# A nanobody against the lipoyl-binding domain of H protein

The surface covered by this nanobody was made of short strands and a loop, where exposed hydrophobic side chains lay beside acidic ones. It belonged to the lipoyl-binding domain of the glycine cleavage system H protein from Neisseria meningitidis serogroup B. All structures and binding effects described here were predicted by computer rather than measured at the bench.

Target sequence: TITVGITHHAQELLGDIVFVELPEVGANLAAEEQAGVVESVKAASDVYAPIAGEVVAVNEDLPSAPETANSDPYGAGWFFKLK

Starting nanobody (VHH, 126 residues): QVQLVESGGGLVQPGGSLRLSCAASGFNDPNYELTYLGWFRQAPGQGLEAVAAIFIKKGTLYYADSVKGRFTISRDNSKNTLYLQMNSLRAEDTAVYYCAARFRSLIIPGRYDDYWGQGTLVTVSS

Structure prediction before any mutation:
């Protein structure tokens, strides 16, 4: 099981994140398949699956507090988990 | 082709109100999905500032701290018009206001295209 999110570099380039879109739990993703979206007033970017796998969890707190992806991208700001 | 045309700018006294409109056309390409509609402004000698936006999928609203409680962004559901209601205007709101739209390609992964209007001048002065 791997945890997917964005890097410190990515959140710096985006600026303040206002919207995230997460994949559906149970979705089967190919490697490099678009799995979600991150959007700020400044920019938008897709989030891709790093490997093929099934989405087993999504961070359900993140859409209501998208700034967490800026403040704690490697911790509380996680996006989804693959197996 | 996507086109955005702003209107409603003008001269107003402090404390006054204006409503900006953005007429949009060309939003019907099935290979693209609208993700964002918003207002930016640029005061003389300043950089571009995001003022207010609607993130389309969930309807999430954004407002800059400097305009919260005074400005309201809205969209006409019969479309293609975006509004900015500006109340309690202050001298620091003086700027050229731009309407912007962002589209995501449904065909080309990771491609986003931004479109901008020509701007409308708002001057707040006594």
């Amino acid at each position: 099981t791997i945890t997917v999110g964005i890097t410190h570099h990515a959140q710096e380039l985006l600026g303040d994140i206002v919207f995230v879109e997460l994949p559906e739990v149970g979705a089967n993703l190919a490697a490099e398949e678009q799995a979600g979206v991150v959007e700020s007033v400044k920019a938008a970017s897709d989030v891709y699956a790093p490997i093929a796998g099934e989405v087993v969890a999504v961070n359900e707190d993140l859409p209501s507090a998208p700034e967490t992806a800026n403040s704690d991208p490697y911790g509380a700001g996680w996006f989804f988990k693959l197996k | 082709q996507v086109q955005l045309v702003e209107s409603g700018g003008g001269l107003v006294q402090p404390g006054g109100s204006l409503r900006l409109s953005c007429a949009a056309s060309g939003f019907n390409d099935p290979n693209y999905e609208l993700t964002y509609l918003g207002w930016f402004r640029q005061a003389p000698g300043q950089g571009l500032e995001a003022v207010a936006a609607i993130f389309i999928k969930k309807g999430t609203l954004y407002y800059a701290d400097s305009v919260k409680g005074r400005f309201t962004i809205s969209r006409d559901n019969s479309k293609n018009t975006l509004y900015l209601q500006m109340n309690s205007l202050r001298a620091e709101d003086t700027a050229v206001y731009y309407c912007a739209a962002r589209f995501r390609s449904l065909i080309i992964p990771g491609r986003y295209d931004d479109y901008w209007g020509q701007g409308t001048l708002v001057t707040v002065s006594s």

Residues are numbered sequentially along each chain, not by an antibody scheme. Each variant was made from the best design so far, called the template, and compared with it.

## Around the target's E39 and D46

Introducing R102W into the binder lowered its predicted affinity for the target. In the template, R102 of CDR3 formed a salt bridge with the target's E39, lay against E39, A43 and A44, and hydrogen-bonded to the backbone of S40 and V41. The variant could not be placed reliably, but a neutral, rigid indole was unlikely to replace both the charge and the hydrogen bonds of arginine.

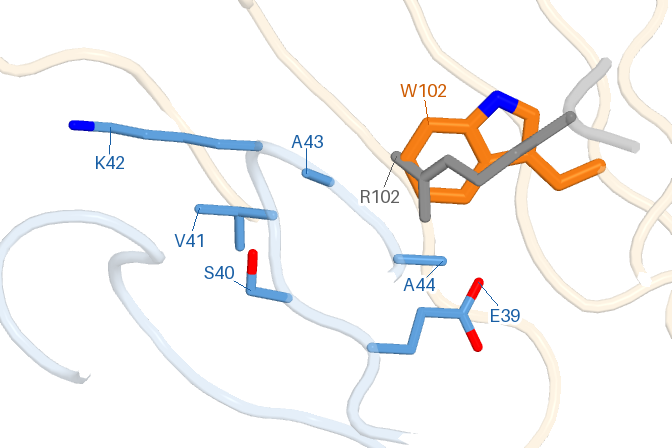
R102W near target residues E39 to A44, with the old side chain in gray, the new one in orange and the target's residues in blue. Here and below, any dashes link polar atoms that lie close in one sampled model; the text counts only contacts that most of the models share.

Variant T35K was predicted to be affinity-lowering. T35, in CDR1, had made a hydrogen bond to the target's E39. Lysine could in principle pair with that acid, but no dependable pose emerged, and its long side chain may have fitted poorly where a short hydroxyl-bearing one had sufficed.

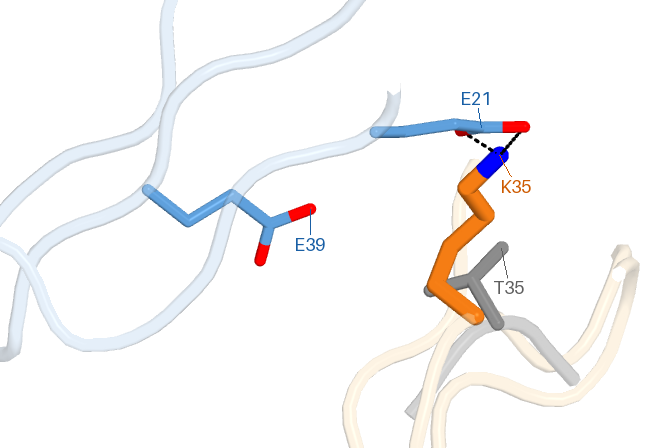
T35K with the target's E21 and E39, the old binder laid onto the new pose.

For the Y112F variant, the computed affinity held steady. Y112 of CDR3 rested on the target's A44 and S45 and hydrogen-bonded to D46. Phenylalanine keeps the ring without the hydroxyl, so the hydroxyl appeared to contribute little, although the variant's uncertain pose made this reading tentative. The template kept tyrosine.

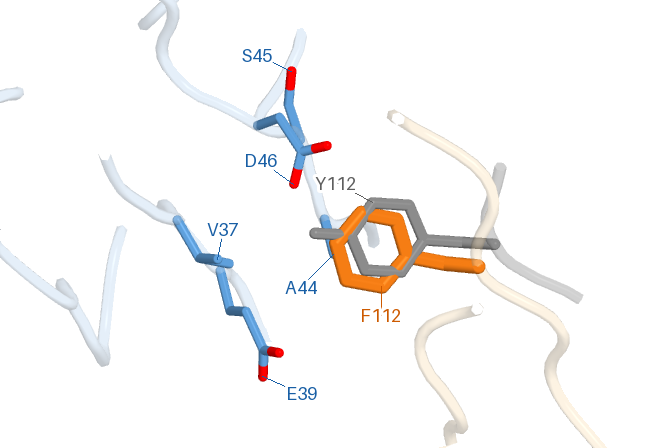
Y112F with the target's V37, E39, A44, S45 and D46.

Put simply, R102Q was expected to make the binder stick less tightly. Glutamine can donate hydrogen bonds, but it is shorter than arginine and cannot form a salt bridge with the target's E39. Its own contacts remained unresolved, yet the result suggested that polarity alone was not enough.

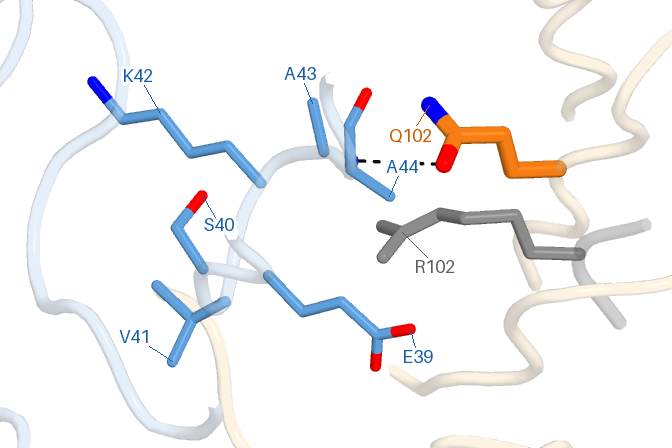
R102Q with target residues E39 to A44.

## CDR2 and the target's V18 and F19

Introducing K58G and T60I together raised the predicted affinity greatly. The binder's T60 had only grazed the target's V18 and F19, whereas I60 packed against both, a natural pairing of nonpolar side chains. G58 gave up most of the contact that K58 had made with F19. The binder's K57 also stopped packing on the target's E21, as did its Y62 on the target's V18. Better hydrophobic cover plausibly outweighed these losses, but this variant alone could not divide the credit. Both changes entered the template.

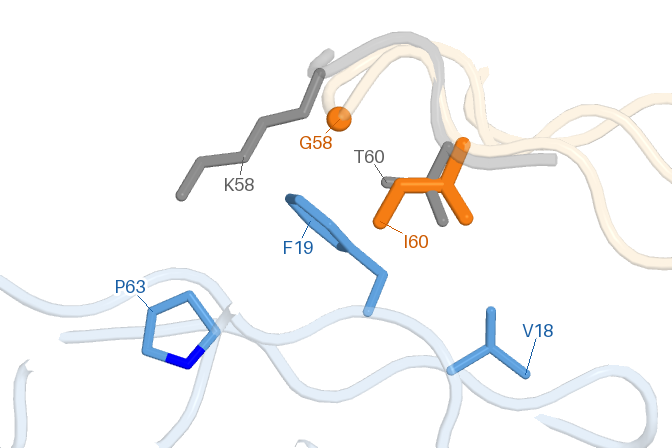
T60I and K58G with the target's V18, F19 and P63.

The variant combining G58R and S105D was modelled as strongly affinity-lowering. R58 lay against the target's F19 and formed a salt bridge with E21, while the binder's R102 gained a hydrogen bond to the backbone of the target's K42. However, the binder's F55 and K57 both lost their packing on F19, and its G110 lost a backbone hydrogen bond to the target's D46. Position 105, in CDR3, made no lasting contact in either form. Arginine may have displaced its neighbours, or aspartate may have been unwelcome near an acidic surface. Either way, a new salt bridge did not guarantee a better design.

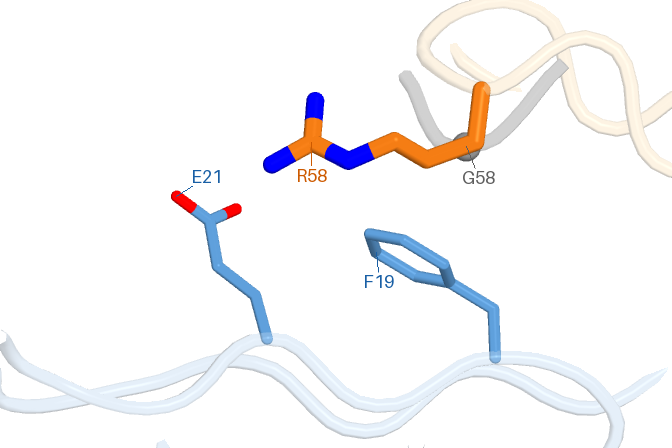
G58R with the target's F19 and E21.

## CDR1 and CDR3 at the target's E39 and V41

For the T35Y variant, the predicted affinity declined sharply. Tyrosine has a hydroxyl, like the threonine that bonded to the target's E39, but carries it at the far end of a large ring. The complex was not modelled with confidence, so crowding was a likely explanation rather than an observed one.

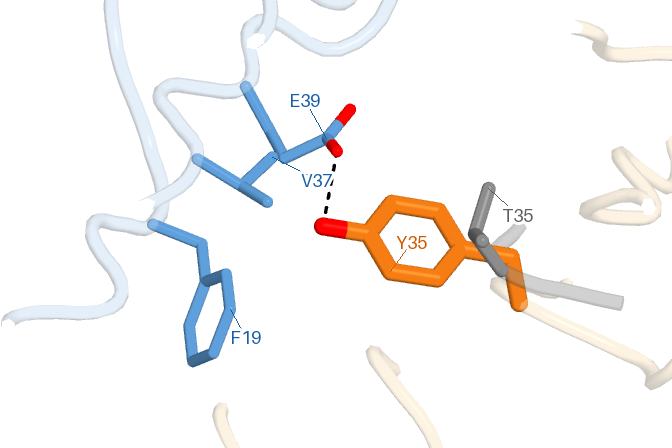
T35Y with the target's F19, V37 and E39.

In plain terms, R102I made the binder stick far less tightly in the prediction. Isoleucine's side chain could supply neither the salt bridge to the target's E39 nor the hydrogen bonds to the adjoining backbone, and no trustworthy pose was found. Aromatic, polar and aliphatic replacements had now all fallen short, pointing to a need for arginine's combination of reach, charge and hydrogen-bond donors.

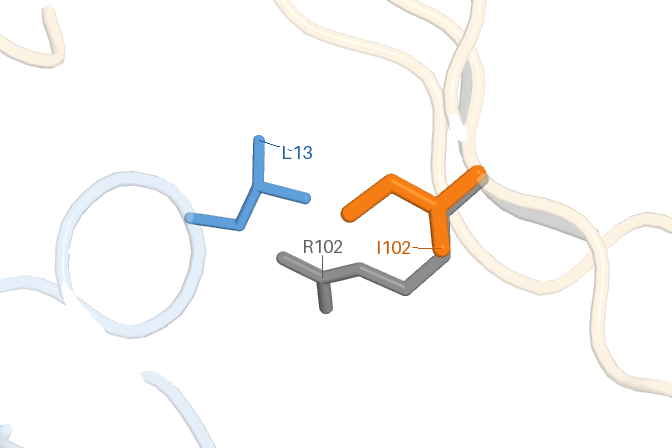
R102I with the target's L13, the old binder laid onto the new pose.

Introducing Y36F into CDR1 raised the binder's computed affinity. Both rings packed against the target's V41, and the only difference elsewhere was that the binder's R102 no longer rested on the target's A44. The contacts therefore did not explain the gain, although removing a hydroxyl may have made the ring easier to bury beside valine. F36 was carried forward.

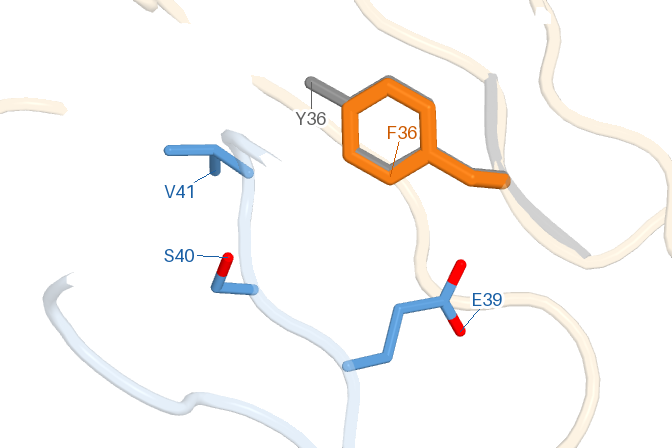
Y36F with the target's E39, S40 and V41.

## The acidic side chains and the periphery

The variant carrying T35N and R104Y was predicted to be strongly affinity-lowering. In the template, T35 still bonded to the target's E39, while R104 of CDR3, paired with the target's E21 in the starting design, now formed a salt bridge with D46. Two polar contacts were thus altered at once. The resulting pose was unreliable, and this comparison alone could not assign the loss to either change.

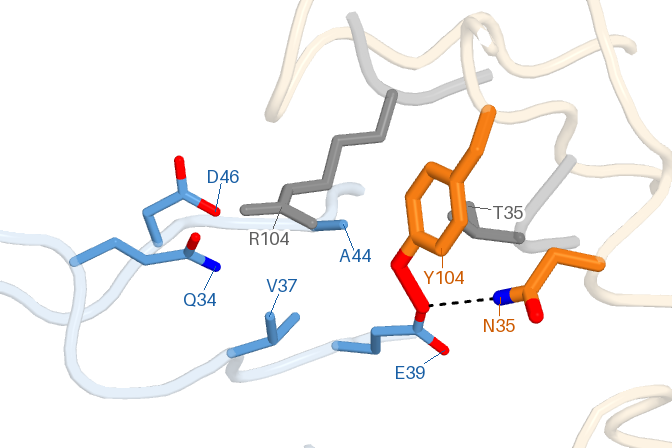
R104Y and T35N with the target's Q34, V37, E39, A44 and D46.

For the K57R variant, the modelled affinity stayed about level. At this CDR2 position, arginine did what lysine had done, lying against the target's F19 and pairing with E21. The binder's R102 also regained its contact with the target's A44. Either long, positive side chain seemed adequate, and the template retained K57.

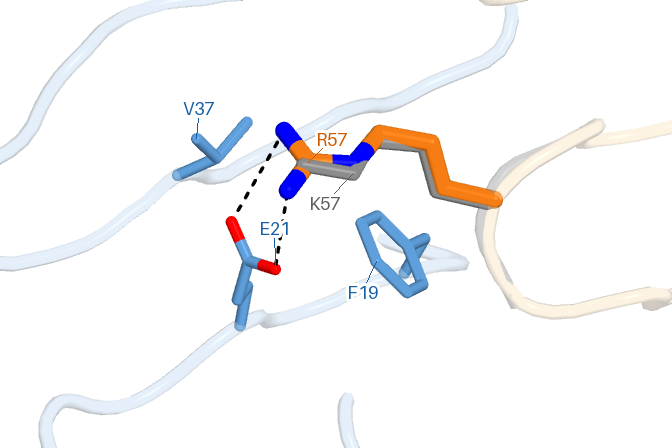
K57R with the target's F19, E21 and V37.

Put simply, R104Y alone was expected to leave the binder sticking about as tightly as before. Tyrosine replaced the salt bridge to the target's D46 with a hydrogen bond and packing on the same residue, apparently an even trade, and the binder's R102 again reached the target's A44. The change was not kept, but its neutrality implicated T35N in the earlier double variant's decline. Even a fairly small polar residue seemed a poor substitute for that threonine.

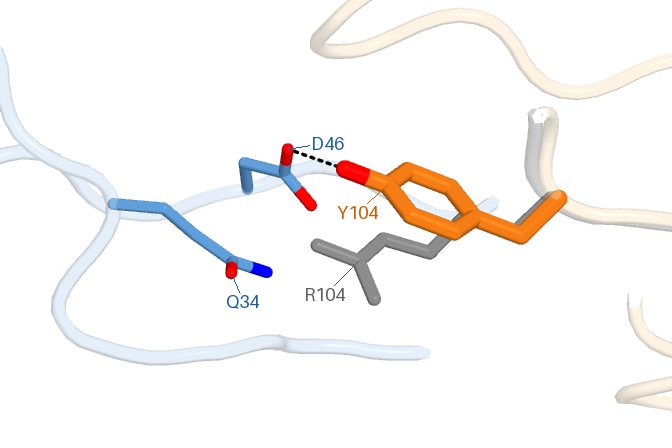
R104Y with the target's Q34 and D46.

Introducing Y32R into CDR1 raised the predicted affinity slightly. Neither residue made a persistent contact with the target, so no direct interaction accounted for the gain. Longer-range attraction to the acidic surface was one possibility. R32 joined the template.

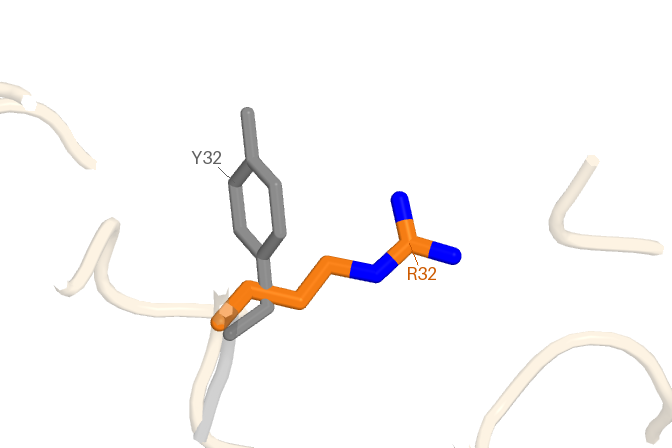
Y32R, with no target residue close enough to be drawn.

## The hydrophobic patch under CDR2

Variant I60T was computed to be affinity-lowering and was not kept. Isoleucine had covered the target's V18 and F19, whereas the smaller, more polar threonine packed only on V18. Because the binder's G58 stayed in place, this reversal isolated position 60 and suggested that its contact with F19 mattered. Whether K58G had also helped remained unknown.

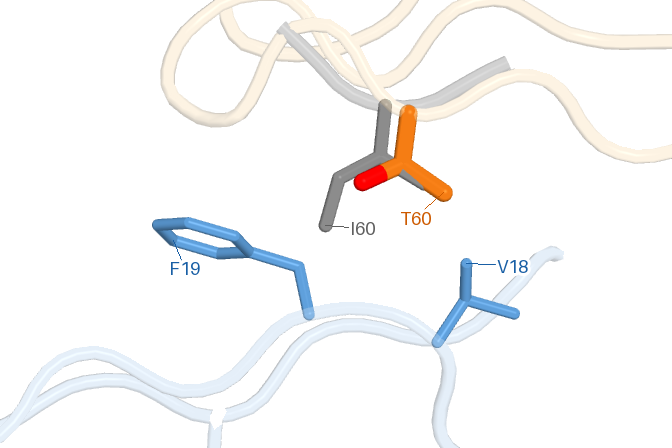
I60T with the target's V18 and F19.

## The interface as a whole

The best design carried Y32R, Y36F, K58G and T60I. Its predicted binding was far better than that of the starting nanobody, and its interface was modelled with confidence.

Final sequence: QVQLVESGGGLVQPGGSLRLSCAASGFNDPNRELTFLGWFRQAPGQGLEAVAAIFIKGGILYYADSVKGRFTISRDNSKNTLYLQMNSLRAEDTAVYYCAARFRSLIIPGRYDDYWGQGTLVTVSS

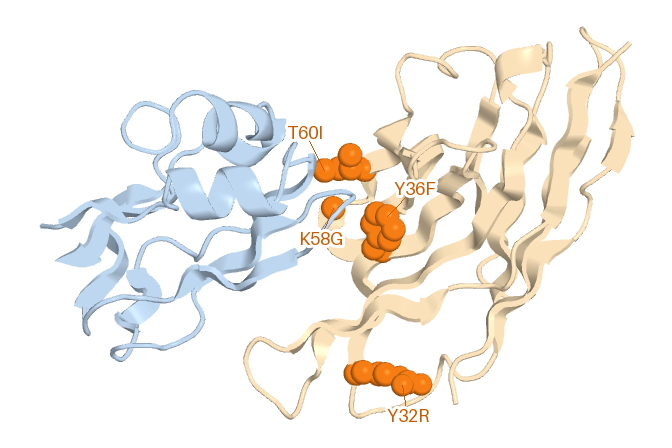
The whole final complex, with the target in pale blue, the binder in pale orange and the side chains that differ from the start as orange spheres.

The predictions favored a binder that met the target's E39 with a compact threonine at position 35 and an arginine at 102, the latter also bonding to the neighbouring backbone. Around this polar centre they favored nonpolar cover, with isoleucine at 60 over the target's V18 and F19, and phenylalanine at 36 against V41. The binder's A50, F55 and Y62 completed that cover but were never varied.

Other binder positions were more permissive, accepting lysine or arginine at 57, arginine or tyrosine at 104 and, less certainly, tyrosine or phenylalanine at 112. Arginine was slightly preferred to tyrosine at 32. The changes to avoid, by these predictions, were replacing T35 or R102, returning position 60 to threonine, and combining arginine at 58 with aspartate at 105.